Client: The target is a VOC family protein from an Actinomycetes bacterium, with the sequence MKLSTTQVWVRDQEEALSFWIDKVGFEVKEDVTIAELGNFRWLTVGPKGDDGTTIVLMAVPGQPVMDDATKSAVESLVAKGFATGLFFTTDDAQGEYDRLSAAGVEVLDKPMQQPYGLDFGFRDPSGNHYRVAQRSPIT
The starting minibinder is SKKAEMRKYSRAIRKALAFFPAQGFMSYDKVEKHANMLLKKMKEAGIEDAEEIINDFLEEVKQ

This is the structural model for those sequences.
């Protein structure tokens, strides 16, 4: 069993798309709008040239999937940063930090040594939290 | 190509159907009613595999 797709809630799919493409440097993997589902947009992104795990940038749905109270509750939790984020690996955490910082991404900390390697955090425009780690060869 | 674009569209429909109703937020009767309404719209839009998509989905939810 391998993870093929993971999901994040986003407040605005175009805003999220611009963030992942223009700032993080990912590419669109799928972008399909389904008129029969009330213009539901299936939008996935992932690293350039990589056919591995993708991220679906999901708008919080309304009726009939969620009632208004449930939709509002999910949106509130995402905005407060209580939604689940993702954990990435890299060969160069300092390089990724410098690139994301220069692109204007909200980086949470400078790269710091952890038991599992050198890592830092960043946020997307919706308030989701992410970690990027370079594995330590000797811990 | 139109065939490649239709296959992308059908695949996206299957993913959307699997993502939300499969979360268990709705009773099977409500899911079935919405799926049958969607089937009608898909047929009117000329989606050739509409019945296969909806029937596969309803069989998965029924389990």
């Amino acid at each position: 069993m391998k993870l093929s797709t993971t999901q994040v809630w986003v407040r605005d799919q175009e805003e999220a798309l611009s963030f992942w493409i223009d700032k993080v440097g990912f590419e669109v993997k799928e972008d399909v709008t389904i008129a029969e589902l009330g213009n539901f947009r299936w939008l996935t992104v992932g690293p350039k040239g990589d056919d591995g795990t993708t991220i679906v940038l999901m708008a919080v749905p309304g009726q009939p999937v969620m009632d208004d109270a449930t939709k509002s509750a999910v949106e509130s939790l995402v905005a407060k940063g209580f939604a689940t984020g993702l954990f990435f690996t890299t060969d160069d955490a300092q390089g990724e930090y410098d690139r994301l910082s220069a692109a204007g991404v909200e980086v949470l900390d400078k790269p710091m040594q952890q038991p599992y390697g050198l890592d830092f955090g960043f946020r997307d425009p919706s308030g989701n939290h992410y970690r990027v780690a370079q594995r330590s060869p000797i811990t | 190509s139109k065939k490649a674009e239709m296959r992308k569209y059908s695949r996206a429909i299957r993913k959307a159907l699997a993502f939300f109703p499969a979360q268990g937020f709705m009773s099977y009767d409500k899911v079935e009613k919405h799926a049958n309404m969607l089937l009608k719209k898909m047929k009117e839009a000329g989606i050739e595999d509409a019945e296969e998509i909806i029937n596969d989905f309803l069989e998965e939810v029924k389990q």

Consultant: Every structure and effect on binding here is a computer prediction, not a laboratory measurement.

Client: How does A12M+I47L in the binder affect the favourability of binding?

Consultant: It is predicted to go down. A12, in the first helix, nestles against the target's V32, I34 and W42, while loop residue I47 only grazes target E36. The mutant has no reliable placement. Methionine may crowd that snug site, but either mutation could be responsible.

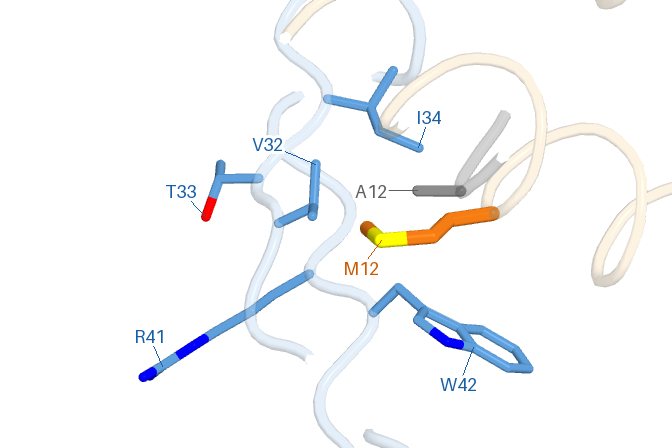
A12M overlaid on the earlier pose, with the old side chain gray, the new one orange and target V32, I34 and W42 blue. Each close-up shows one of several predicted models, with close polar atoms joined by dashes; the description keeps to bonds found in a majority of the models.

Client: What is the net effect of I13M+H34L?

Consultant: A predicted gain, making this the running best. In the first helix, M13 keeps isoleucine's contact with target I34 and also reaches E36, perhaps through its flexibility. In the second, binder position 34 gives up target P64 and just brushes E36 and L37. Binder K41 gains a salt bridge to target E36, while binder L38 loses its contacts. Neither mutation can take sole credit.

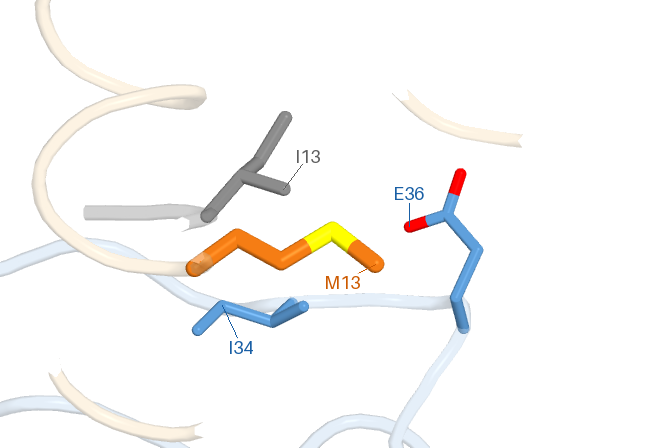
I13M beside target I34 and E36.

Client: Would M37I+E60R impair recognition of the target?

Consultant: No, predicted recognition improves greatly, and both mutations join the running best. Binder position 37, in the second helix, skims target E36 before and after, and position 60, in the third, has no lasting contact either way. The contacts don't explain the gain.

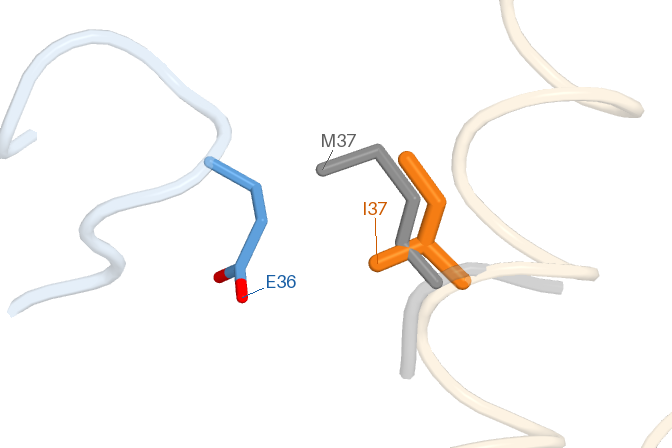
M37I near target E36.

Client: Should M26R go into affinity maturation?

Consultant: No, it is predicted to undermine binding badly. The binder's loop methionine rests on target V65, whereas arginine finds no stable partner. Binder A16 also loses target W42, and F25 loses M66. A charge probably suits this nonpolar patch poorly.

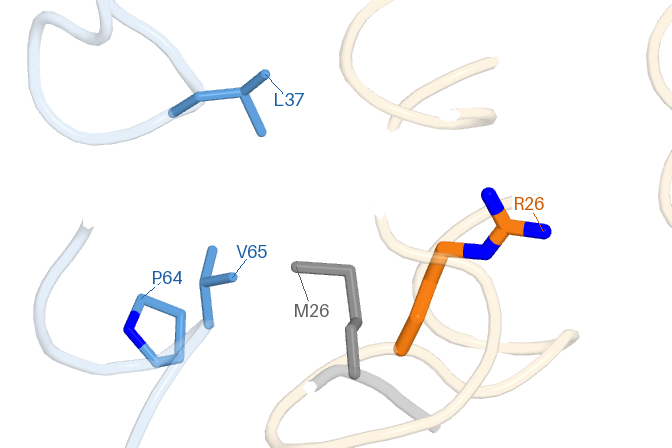
M26R with target L37, P64 and V65.

Client: How does binding respond to L34Y+I37R?

Consultant: Its computed favourability drops sharply. Binder Y34 engages target E36, L37 and P64 more fully than leucine, but R37 loses isoleucine's light touch on E36, and binder F20 loses target M58. Added contact at one position need not help overall.

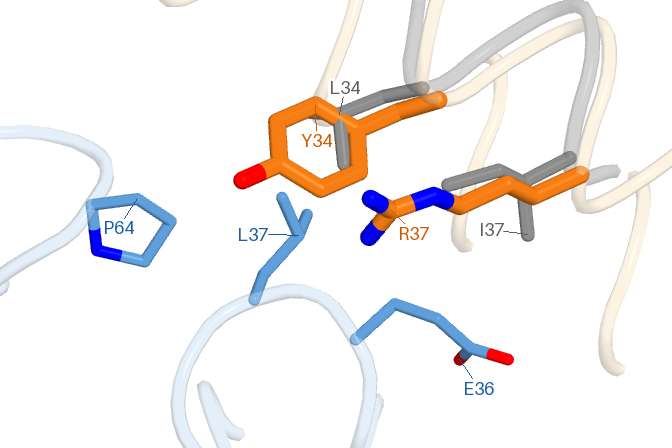
L34Y+I37R with target E36, L37 and P64.

Client: What is the net effect of F20M?

Consultant: A large predicted loss. F20, in the first helix, sits among the target's F40, M58, P61 and V65, and the mutant cannot be placed with confidence. Methionine is also hydrophobic, so the ring's broad, rigid shape seems to matter.

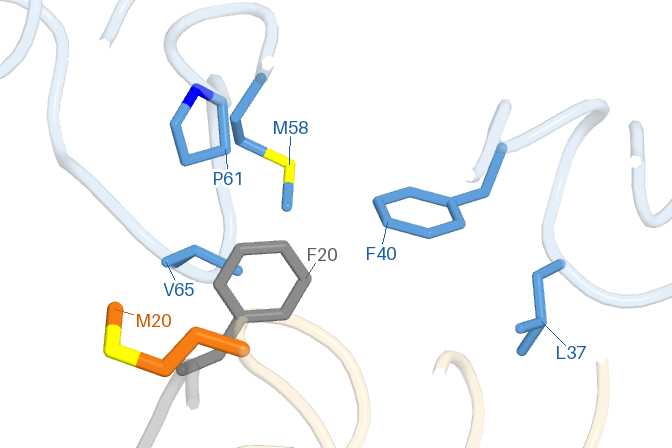
F20M amid target F40, M58, P61 and V65.

Client: Suppose I say K41N impairs recognition. True?

Consultant: True, and severely, in the prediction. Binder K41 forms the salt bridge from the second helix to target E36, and with asparagine no dependable pose emerges. The short, neutral side chain presumably cannot replace lysine's reach and charge.

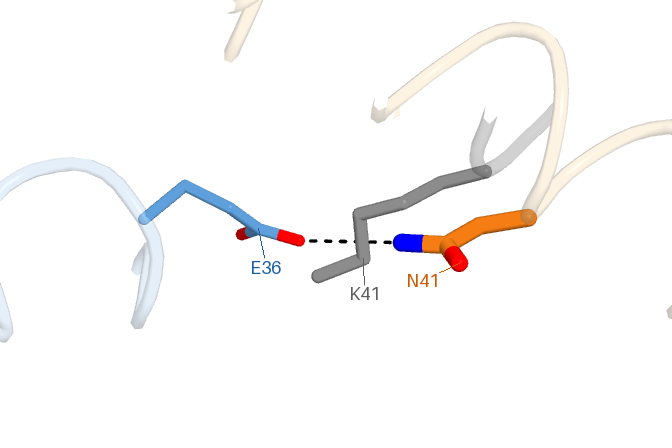
K41N opposite target E36.

Client: Does K15Y belong in a maturation round?

Consultant: No, it is expected to weaken binding greatly. K15, in the first helix, pairs with target E30 and lies against W42. The mutant's placement is uncertain. Tyrosine could offer W42 a ring, but cannot supply the charge that probably holds E30.

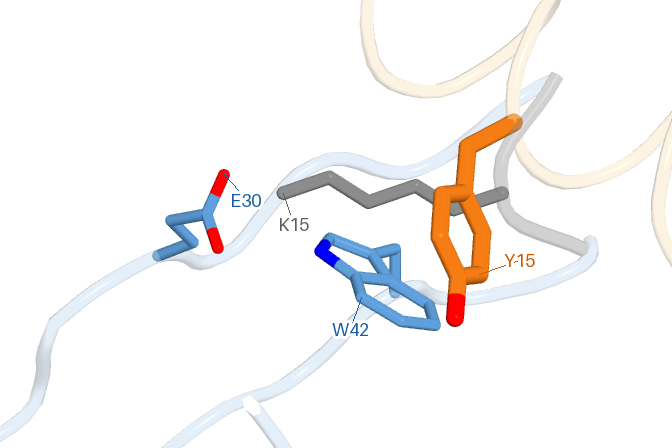
K15Y with target E30 and W42.

Client: What does M13F do to the favourability of binding?

Consultant: It goes down in the prediction. Phenylalanine keeps target I34 and E36 and adds L37, while binder K41 gains packing against E36. Those contacts don't account for the decline, though a rigid ring may fit less comfortably than methionine.

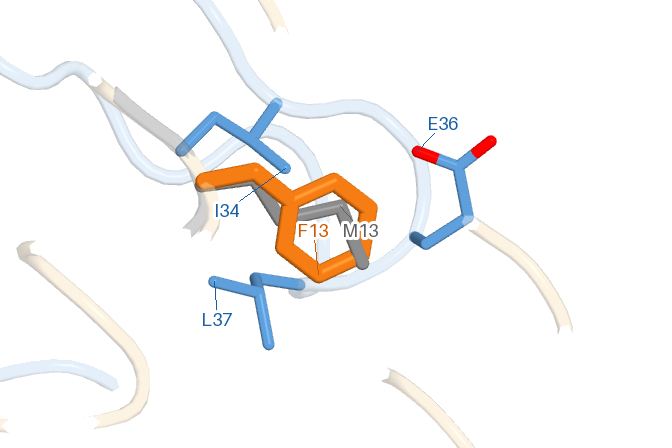
M13F with target I34, E36 and L37.

Client: And the net result of Y9R?

Consultant: A heavy predicted loss. Y9, in the first helix, lies against target V32, I34 and E36, and hydrogen-bonds to E36 and the backbone of A35. The mutant has no trustworthy pose. Although arginine could attract E36, it likely cannot reproduce that blend of ring packing and hydrogen bonding.

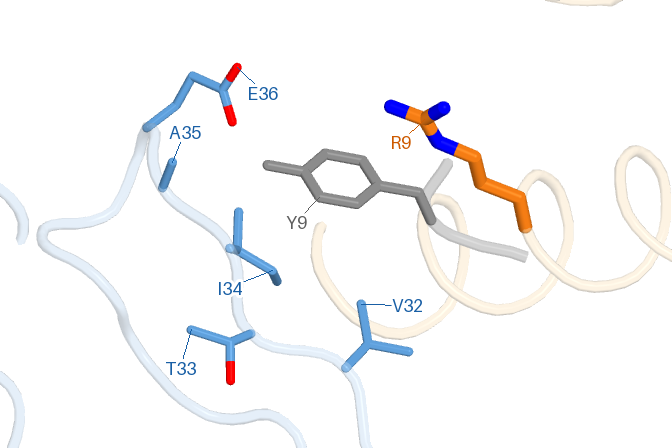
Y9R overlaid on the earlier pose, with target V32, I34, A35 and E36.

Client: Is it true that K30R+K41Q would harm recognition?

Consultant: Yes, the predicted harm is large. In the binder's second helix, K30 hydrogen-bonds to the backbone of target P64, and K41 pairs with E36. No convincing pose remains. Losing the charge at 41 is a plausible cause, as with K41N, but K30R may contribute.

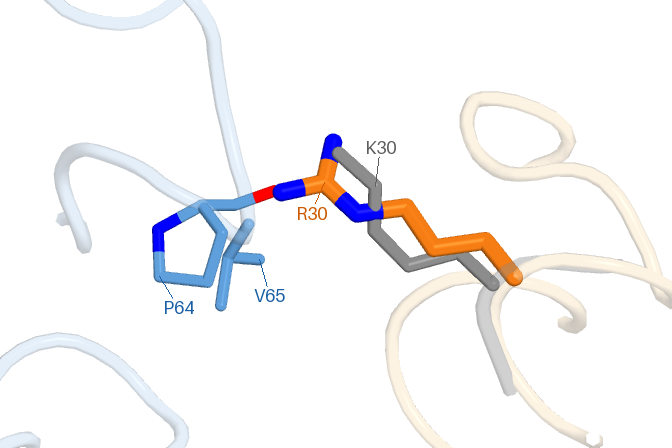
K30R overlaid on the earlier pose, near target P64 and V65.

Client: Should F25Y+I37Y go forward?

Consultant: No, modelled binding suffers badly. Binder loop position 25 moves from target M66 and T70 to V65 and M66, and binder Y37 and L34 press more closely on target E36. Meanwhile, Y9 loses its hydrogen bond to target A35, A16 loses W42 and F20 loses M58. The larger side chains may unsettle the first helix.

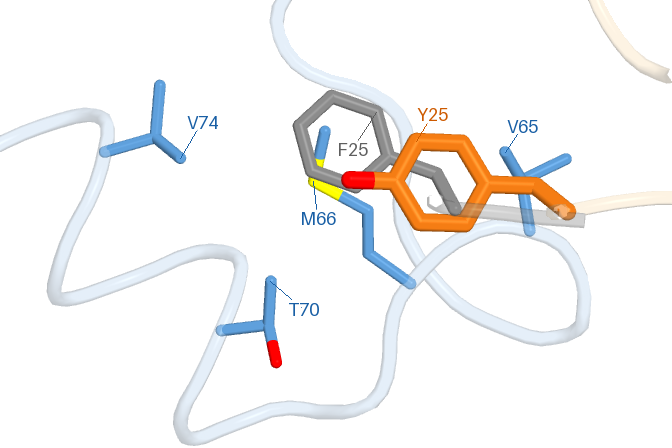
F25Y with target V65, M66 and T70.

Client: How is the favourability of binding affected by Y9K+F19W?

Consultant: It is predicted to fall steeply. Lysine loses tyrosine's hydrogen bonds and merely grazes target V32. Further along the first helix, W19 retains phenylalanine's partners, target Q7 and M58, and adds F40 and W42. However, binder M13 loses target E36, and F20 loses M58 and P61. Given Y9R, removing tyrosine could suffice, so tryptophan's own effect is unclear.

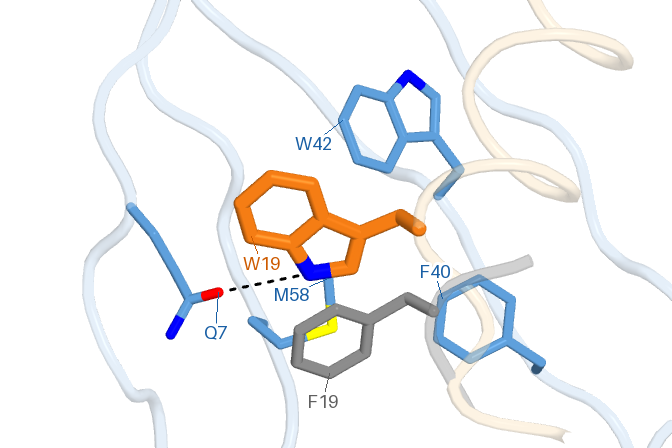
F19W with target Q7, F40, W42 and M58, the old binder overlaid on the new pose.

Client: What is the net effect of A16Y+F19V?

Consultant: A large computed loss. Binder A16 sits close against target W42, and F19 meets Q7 and M58. The mutant finds no reliable arrangement. Tyrosine may be too bulky, valine too short, or both.

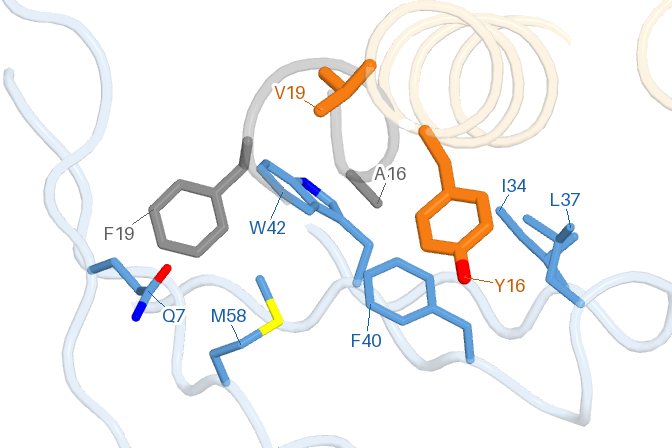
A16Y+F19V with target Q7, F40, W42 and M58.

Client: Would M13Q+L34I impair recognition?

Consultant: Yes, greatly, according to the prediction. Binder M13 covers target I34 and E36, while binder L34 only brushes E36 and L37. The mutant's pose is unresolved. Polar glutamine may suit target I34 poorly, and β-branched isoleucine favours helices less than leucine, but their effects cannot be separated.

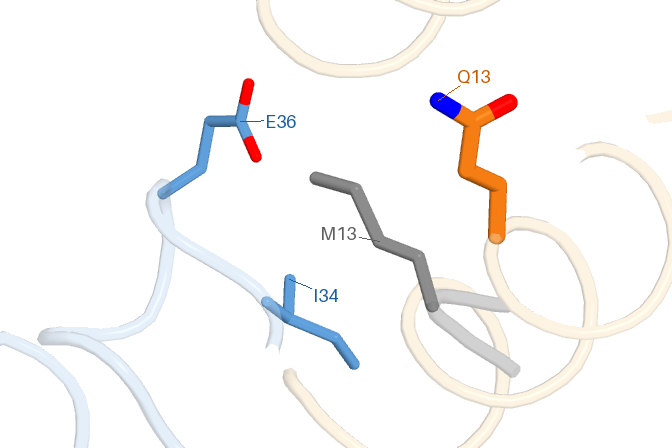
M13Q overlaid on the earlier pose, with target I34 and E36.

Client: Is F20L worth including in maturation?

Consultant: No, it is expected to undermine binding severely. Leucine keeps target F40 but loses M58, P61 and V65. The binder shifts: its F25 moves onto target F40 and P61, its A12 meets E30, and its Y9 loses I34 and its hydrogen bonds. Together with F20M, this suggests the ring fixes the binder's position.

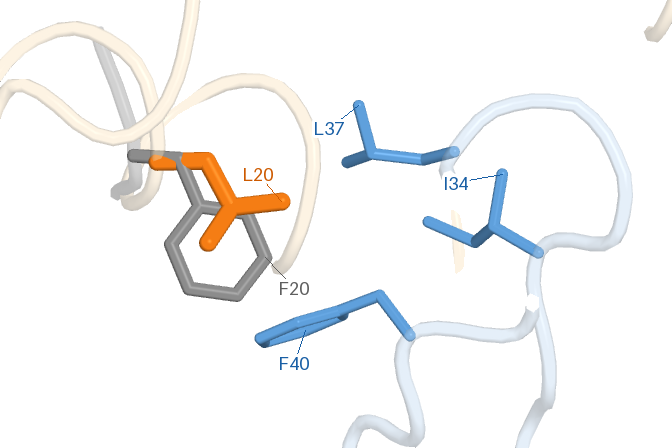
F20L with target I34, L37 and F40, the old binder overlaid on the new pose.

Client: How does F19I change the favourability of binding?

Consultant: The predicted drop is large. Isoleucine touches target W42 in place of Q7 and M58. It probably lacks the reach to span those strand residues, a shortcoming valine would share.

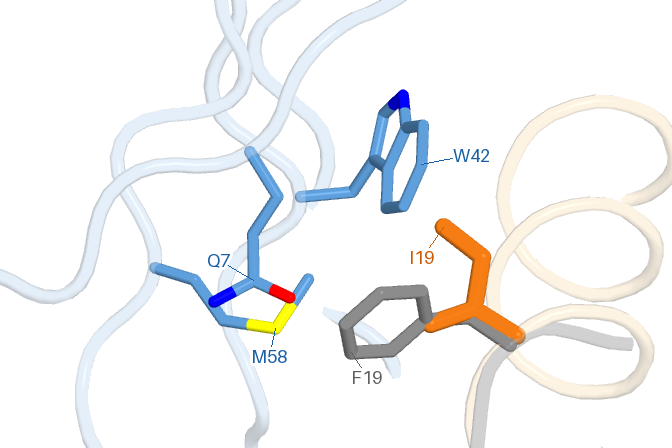
F19I with target Q7, W42 and M58.

Client: What does Y9L+A12R do overall?

Consultant: It brings a large predicted loss, with no credible pose. Leucine cannot make Y9's hydrogen bonds to target A35 and E36, and arginine puts bulk and charge where A12 fits against target V32 and W42. Either could be enough.

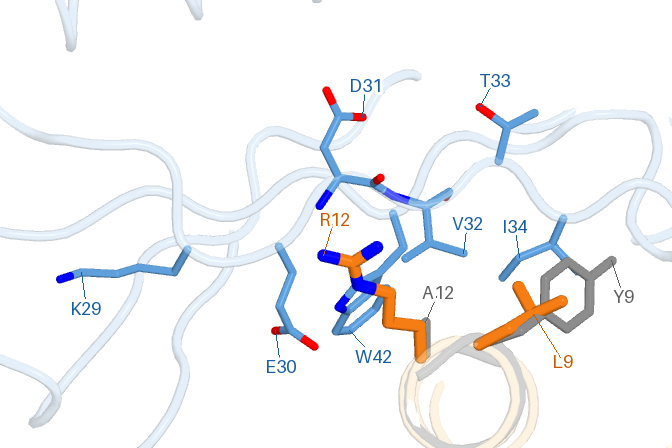
Y9L+A12R overlaid on the earlier pose, with target V32, I34 and W42.

Client: P21K would impair recognition. True?

Consultant: Not true; predicted recognition improves greatly, giving a new running best. Neither residue makes steady target contact, but binder L17 and M26 now reach target L37, and F25 gains V65. Proline strains helices, so replacing it may let the end of the first helix and the following loop settle against the target.

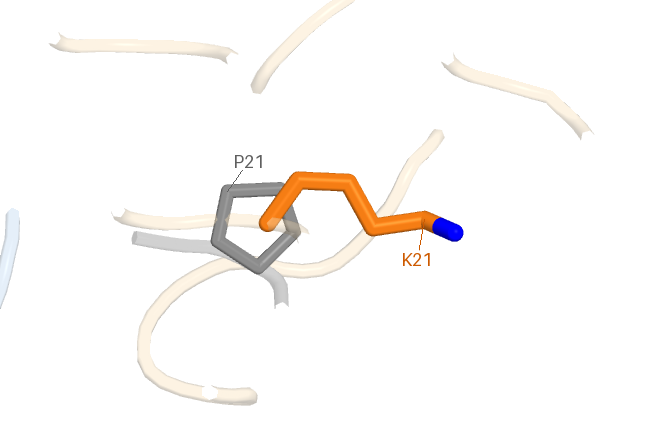
P21K, with no target residue close enough to be drawn.

Client: Which design is best overall?

Consultant: The one carrying I13M+P21K+H34L+M37I+E60R. It is predicted to bind far better than the start, with a confidently modelled interface. Its sequence is SKKAEMRKYSRAMRKALAFFKAQGFMSYDKVEKLANILLKKMKEAGIEDAEEIINDFLERVKQ

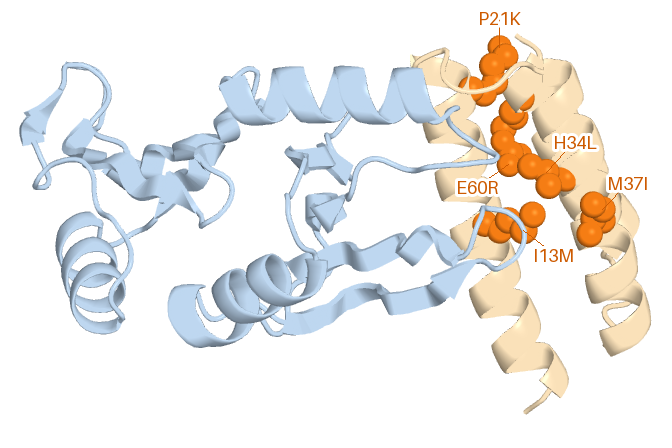
The final complex, with the target pale blue, the binder pale orange and side chains that differ from the start as orange spheres.

Client: So what does this target want from a binder?

Consultant: The predictions favor a first helix with well-fitted aromatic side chains: Y9 to cover target V32 and I34 and hydrogen-bond to A35 and E36, F19 to span Q7 and M58, and F20 to fill the site formed by L37, F40, M58, P61 and V65. Between them, they favor methionine over phenylalanine at 13, and small alanines at 12 and 16 against target W42, although those alanines are only changed in paired mutations.

Binder L17, F25 and M26 extend the nonpolar surface across target L37, W9, V65 and M66. Positive charges are favored at binder 15 and 41, opposite target E30 and E36, and lysine is preferred to proline at 21.

The predictions argue against swapping the rings at 9, 19 and 20 for non-aromatic side chains, neutralizing K15 or K41, putting arginine at 26, or adding bulk merely to gain contacts.